The target is a cupin domain-containing protein from Sporosarcina: MIKRVKETSCLENLHQGCGRVHIQKNLTEEDQVEGLALFATVIVEPHASIGYHLHTKDAEAYYILRGEGIFLNHLEERVPVKAGDLCLITKGQSHGLENPHDMEIELIAIVY

The starting binder is a nanobody: EVQLVESGGGLVQAGGSLRLSCVASGINVKDYDFAWYRQPPGNERDWVATIDPEKTKYADSVKGRFTVSRDNAKNTLYLQMNSLEPEDTATYYCWDDTRFIWGQGTLVTVSS

This is the structural model for those sequences.
Amino acid sequence: MIKRVKETSCLENLHQGCGRVHIQKNLTEEDQVEGLALFATVIVEPHASIGYHLHTKDAEAYYILRGEGIFLNHLEERVPVKAGDLCLITKGQSHGLENPHDMEIELIAIVY
Amino acid sequence: EVQLVESGGGLVQAGGSLRLSCVASGINVKDYDFAWYRQPPGNERDWVATIDPEKTKYADSVKGRFTVSRDNAKNTLYLQMNSLEPEDTATYYCWDDTRFIWGQGTLVTVSS
């Protein structure tokens, strides 16, 4: 099966962050794929963020496709990230992502 | 399959109160993070409040007026809205922060 043309949602202040984040779910409930809670393409607008938040029951990875940003890791450390980087937290950890730049960040978000 | 179903919206006069409900199925509300978002006419969905196992958070525009809660026995999330203002007019959505699943929304109209 080939999936093309996906709905995109625009959210303001995702996880108590700021600005706008665009989310495109690459897999949906209809696809009947088990083992993943989320597989999405996420665009973080210039000067926007995904707020710092806890994952109590799952893990999440951000794979950066393009752009540069600041990943807030499980220790609340601010770590520069760029295209090609994998930003991972595991169950019981918190994370966030900030875009302080004039260019979008595009990433793949996977929750499992 | 995870589903979220909102109810309780309607027309209310300014200064009034409404209680929104979000009934979840396929997931236990006690174990995961949920949020309320709202979409004013002609605008993007904007974060209102988050409820997680540890804490609740509110947008500044609703602090002191809105309260989130959960009833684990009924697998239901609530948004108690007091001192409603015309600018609170929006479609209110329940949101699964993990799977990025929306409910269908419930319309709240606040008249002056």

The site spans the target's strand from S9 to E12, the following loop through Q16, a largely nonpolar patch around I23 and L38, and the stretch from H53 to D58. At the start, the binder's CDR3 rests on the patch and on target L11 and H15, CDR2 meets Q16, and CDR1 meets T56 and K57. Binder numbering is sequential rather than by an antibody scheme.

All structures and binding outcomes here are computed predictions, not laboratory measurements. Each mutant is made from, and compared with, the best design so far, called the baseline. Edits always name binder residues.

Does D31E, in CDR1, leave the binder's affinity intact?

Result: Yes, predicted affinity is about the same, and the baseline stands. The aspartate lies against target K57 and makes a backbone hydrogen bond to target T56. The longer glutamate keeps only the K57 contact, suggesting that the bond is dispensable here.

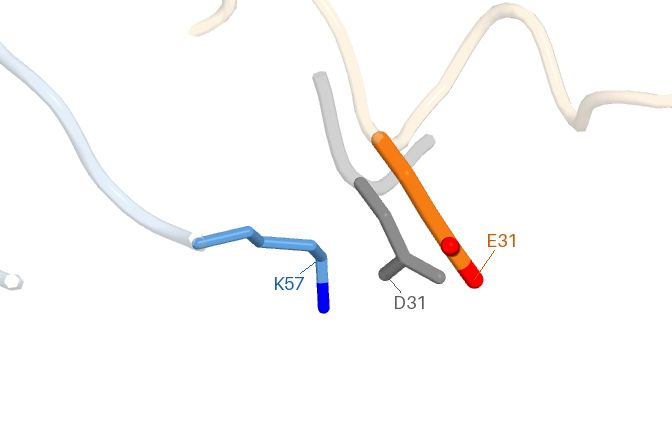
D31E beside target K57, with the old side chain gray, the new one orange and target residues blue. The close-ups each come from a single predicted structure, whose polar contacts are dashed; only those that persist from model to model count as bonds in the text.

Does T50M/F100G, spanning CDR2 and CDR3, weaken or strengthen association with the target?

Result: It weakens predicted association and is dropped. In the baseline, T50 hydrogen-bonds to target Q16 and F100 sits against target I23 and L38. Losing either the hydroxyl or the ring could be responsible, but the mutant cannot be placed reliably and the edits cannot be separated.

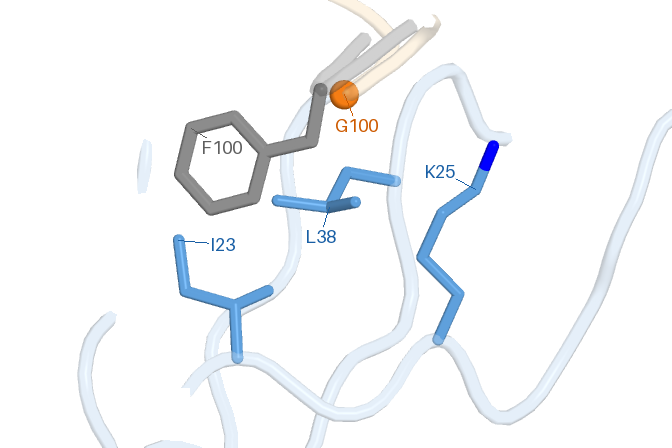
F100G with target I23, K25 and L38.

How would you characterise the effect of T98H, in CDR3?

Result: Neutral: predicted binding is essentially unaltered. Threonine only grazes the target, whereas histidine reaches target H55, packing and hydrogen-bonding there. Binder E44 meanwhile leaves target E12. With no net benefit, the edit is not kept.

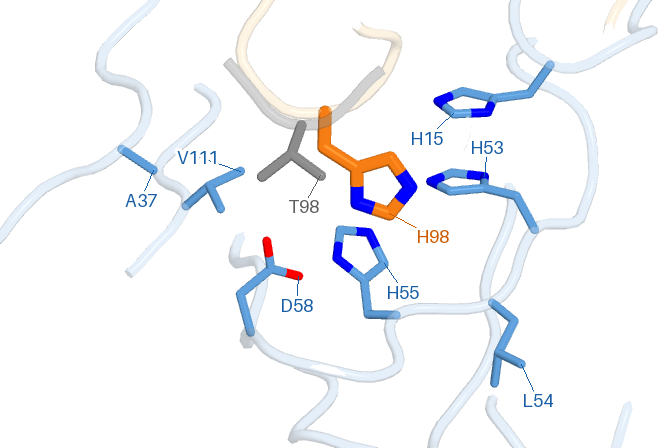
T98H among target residues including H15, H55, D58 and V111.

How does F100L, in CDR3, change binding?

Result: It erodes predicted binding and is discarded. The model finds no dependable pose. Leucine is hydrophobic too, so in this setting the flat ring may fit target I23 and L38 in a way that a branched chain cannot.

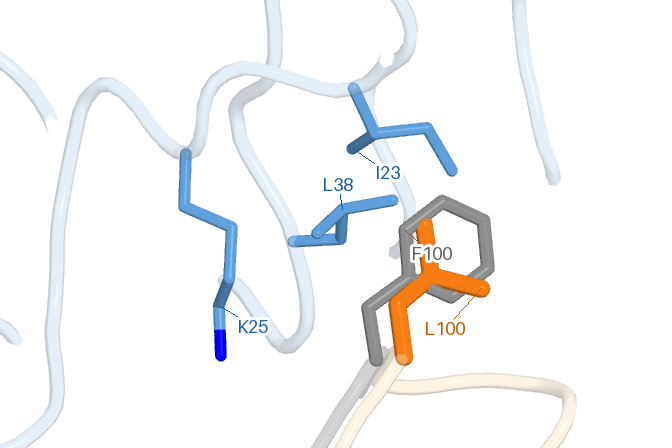
F100L with target I23, K25 and L38.

What is E54F, in CDR2, likely to do to binding?

Result: It is predicted to enhance it, and this mutant becomes the baseline. Glutamate has no lasting partner, while phenylalanine settles on target L54, plausibly burying nonpolar surface. The interface also shifts: binder Y37 hydrogen-bonds to the backbone of target E12, and binder D97 makes a backbone hydrogen bond with H15, while binder E44 and R45 lose their contacts.

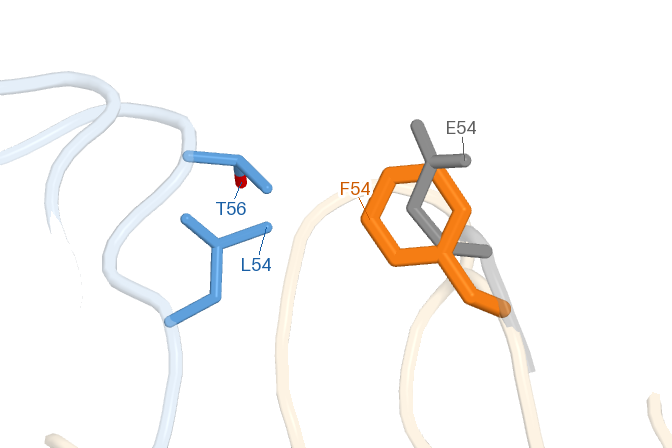
E54F near target L54 and T56.

Does F100V, in CDR3, leave affinity intact?

Result: No, predicted affinity drops sharply, so phenylalanine stays. Its ring now reaches target L14, I23, K25, L38 and A40. Valine keeps the backbone hydrogen bond to K25 but misses L14 and A40, and the recently gained bonds from binder Y37 and D97 disappear. In these surroundings, the smaller residue seems to change how the binder sits.

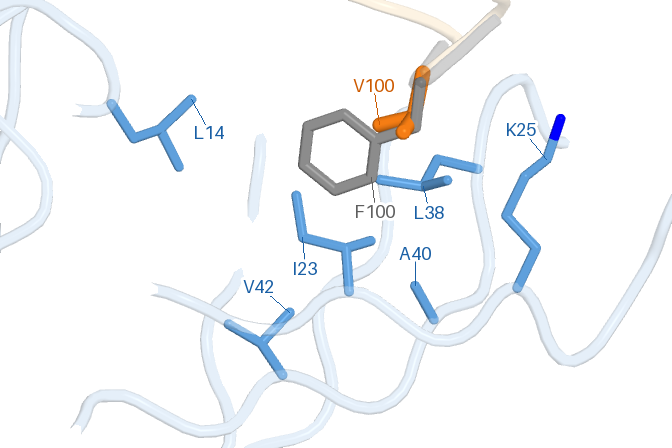
F100V with target L14, I23, K25, L38, A40 and V42.

Does F54L/F100L, in CDR2 and CDR3, weaken or strengthen association?

Result: It greatly weakens predicted association and is set aside. The rings covering target L54 and the I23 patch are both gone, and no convincing pose emerges. F100L was unfavourable alone, so F54L cannot be judged from this pair.

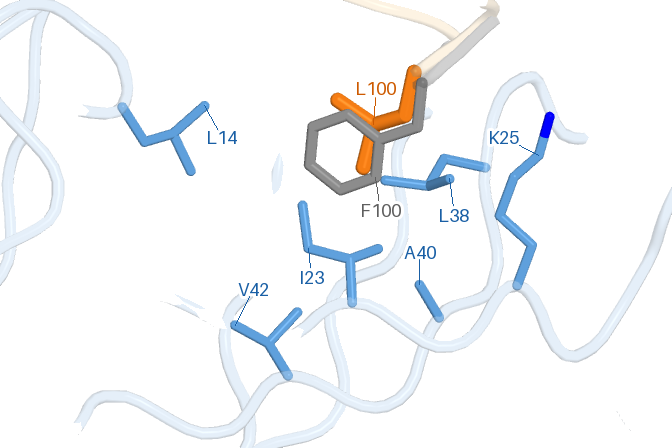
F100L with target residues including L14, I23, L38 and A40.

How would you characterise the effect of W95L, in CDR3?

Result: Favourable: predicted binding improves, and the edit joins the baseline. Tryptophan contacts target L11 and I23, while leucine just brushes L11. Binder F100 now reaches L11, giving up its packing on K25 and A40. Removing bulk may let CDR3 settle more comfortably.

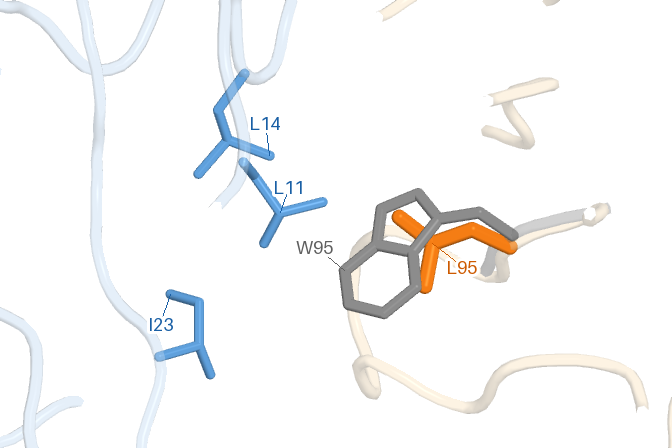
W95L with target L11, L14 and I23.

How does K55G, in CDR2, change binding?

Result: It leaves predicted binding much as it is, and lysine is retained. That side chain only skims target Q16, and glycine makes no steady contact, so there seems to be little to lose.

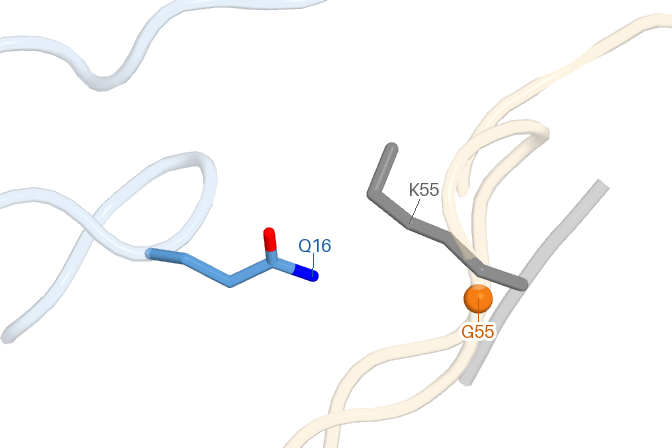
K55G beside target Q16.

What is F100D, in CDR3, likely to do to binding?

Result: It is predicted to diminish it greatly and is not adopted. Phenylalanine lies among target L11, L14, I23 and L38. Burying a carboxylate among such side chains would probably be costly, and the mutant has no reliable pose.

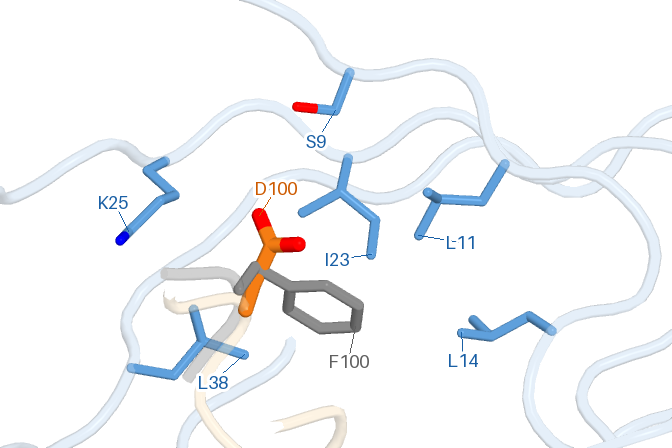
F100D with target S9, L11, L14, I23, K25 and L38.

Does T50H, in CDR2, leave affinity intact?

Result: Yes, predicted affinity holds about level, and the baseline is unchanged. Both threonine and histidine rest against target Q16 and hydrogen-bond to it. The glutamine apparently accepts either polar partner.

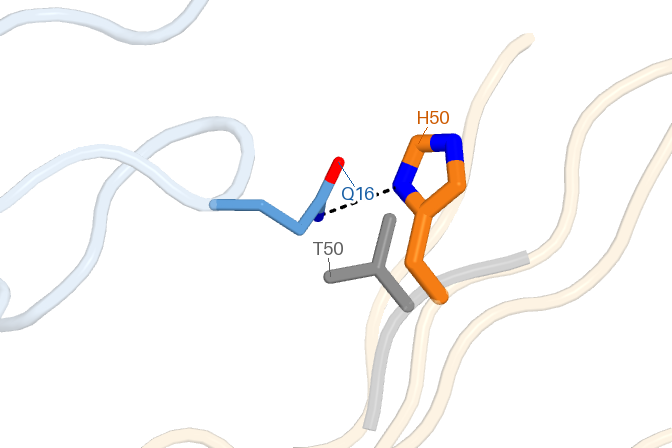
T50H beside target Q16.

Does D52G/K57T, both in CDR2, weaken or strengthen association?

Result: It strengthens predicted association, and both edits carry forward. D52 has no steady partner, and glycine only grazes target Q16. Threonine takes over the lysine's contact with Q16. Elsewhere, binder Y32 trades packing on target K57 for a hydrogen bond to D58, and binder D31 packs against T56. Smaller, uncharged residues may help the loops settle, though neither edit can be credited alone.

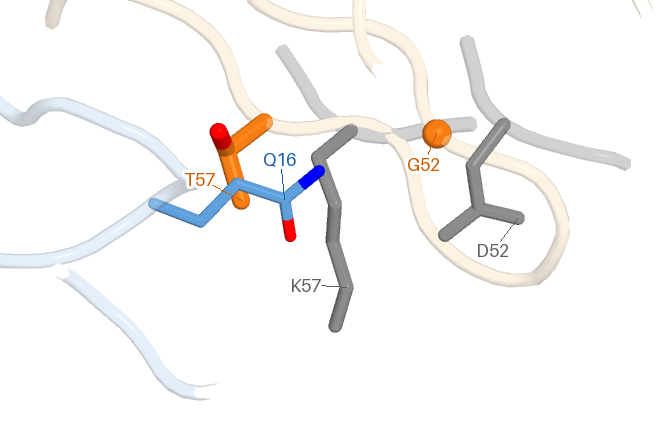
D52G and K57T near target Q16.

How would you characterise the effect of L95A, in CDR3?

Result: Strongly unfavourable: predicted binding suffers badly, and leucine stays. In this baseline it packs against target L11, which alanine no longer reaches. Binder Y32 and D33 also lose hydrogen bonds to target D58 and H15. Taken with W95L, this suggests that the position suits an intermediate size.

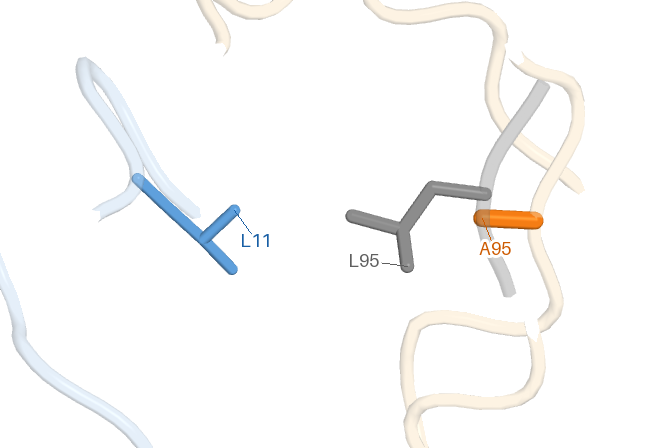
L95A beside target L11.

How does K55G change binding now that its CDR2 neighbours are different?

Result: Predicted binding again stays about the same, and the edit is not kept. Lysine now packs on target Q16 and makes a backbone hydrogen bond to it. Glycine preserves the bond, while binder P53 and F54 gain contacts along target Y52 to L54. The lysine side chain appears expendable.

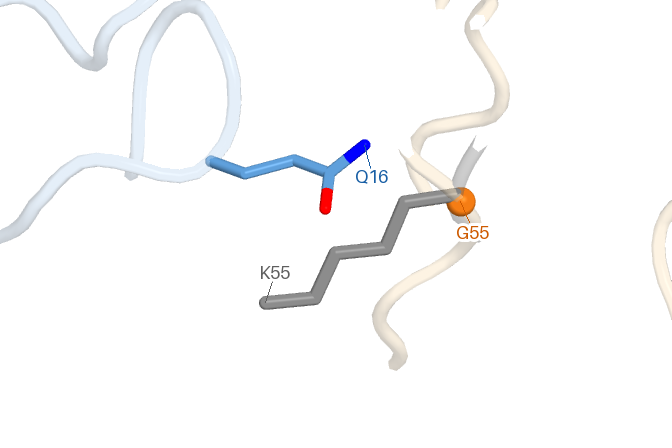
K55G with target Q16.

What is F54P/T98I, in CDR2 and CDR3, likely to do to binding?

Result: It is predicted to diminish it, so neither edit is retained. Isoleucine adds target H15 and H55 to threonine's contact with V111, but proline loses the ring's hold on target L54. That loss may outweigh the gain, although the pair cannot establish which edit is responsible.

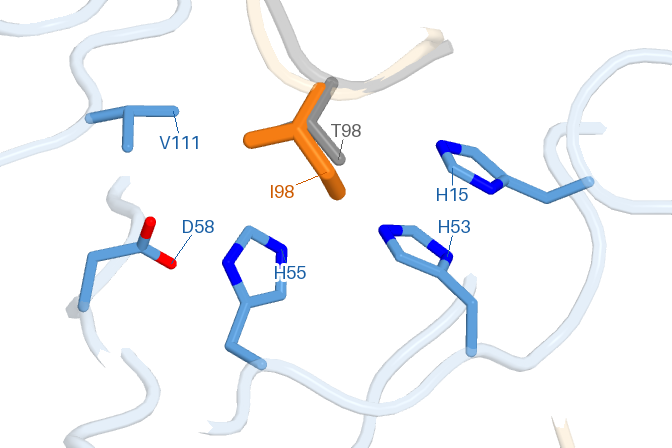
T98I with target H15, H53, H55, D58 and V111.

Does F100V leave affinity intact in a baseline that now carries D52G, K57T and W95L?

Result: Predicted affinity actually increases, and the mutant becomes the baseline. Valine gives up the ring's contacts with target L14 and L38, but keeps L11, I23 and the backbone bond to K25, against which it now also packs. Binder T57 gains a hydrogen bond to Q16, and binder D97 gains one to the H15 backbone. The same edit was very unfavourable earlier, so the best size here evidently depends on the surrounding residues.

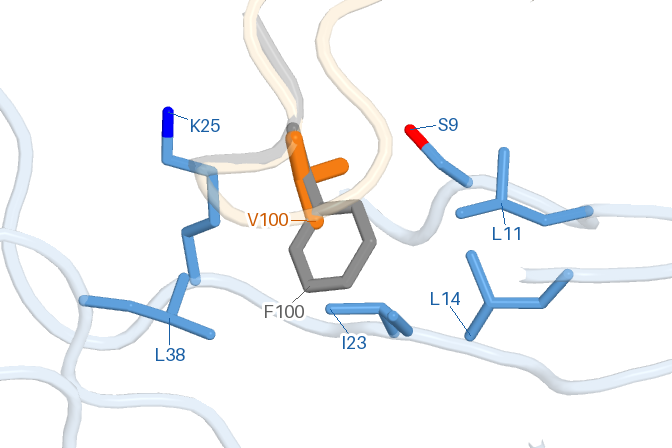
F100V with target S9, L11, L14, I23, K25 and L38.

Does D97G, in CDR3, weaken or strengthen association?

Result: It greatly weakens predicted association, and aspartate stays. D97 nestles against target L14 and H15 and hydrogen-bonds with H15, including its backbone. Glycine hardly reaches either residue, and binder V100 loses target L11. The aspartate probably anchors CDR3, and glycine's flexibility may add to the cost.

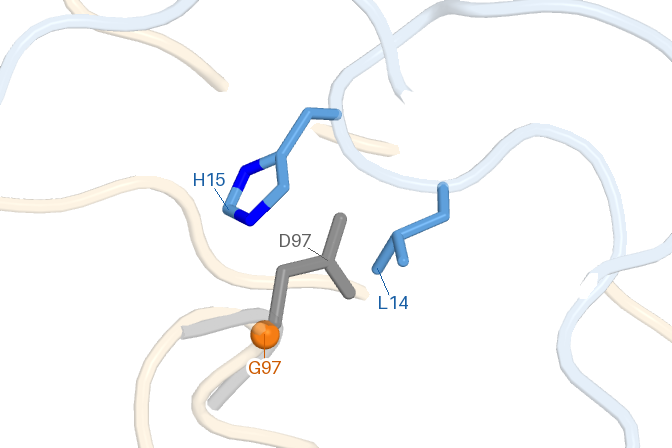
D97G with target L14 and H15.

The best design overall carries D52G/E54F/K57T/W95L/F100V. It is predicted to bind far better than the starting nanobody, with a confidently modelled interface.

Its sequence is: EVQLVESGGGLVQAGGSLRLSCVASGINVKDYDFAWYRQPPGNERDWVATIGPFKTTYADSVKGRFTVSRDNAKNTLYLQMNSLEPEDTATYYCLDDTRVIWGQGTLVTVSS

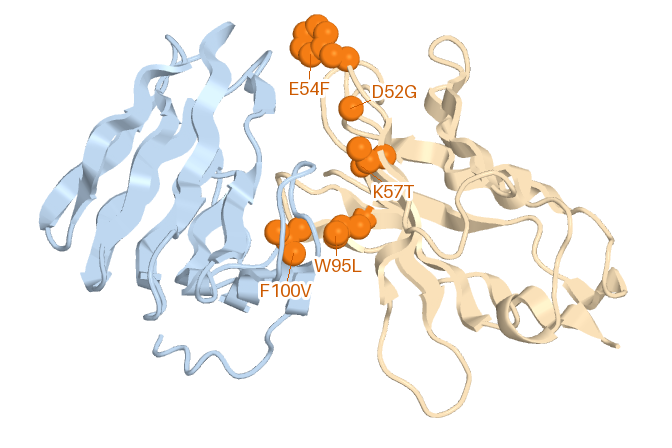
The final complex, with the target pale blue, the binder pale orange and the changed side chains as orange spheres.

For this target, the predictions favour well-fitted nonpolar contacts flanked by hydrogen bonds. At binder position 95, they prefer leucine against target L11 to either tryptophan or alanine. Position 100 needs a hydrophobic residue facing target I23: phenylalanine in the earlier settings, and valine once the edits at 52, 57 and 95 are present. Phenylalanine at binder 54 suits target L54.

On the polar side, the predictions favour aspartate at binder 97 against target H15, and hydrogen-bonding partners for target Q16, with glycine at binder 52 and threonine at 57 supported as a pair. Binder positions 31, 50, 55 and 98 each tolerate a substitution without clear gain. The models argue against a negative charge at 100 and against trimming away the side chains at 95 or 97. They also suggest retesting an edit whenever its surroundings change.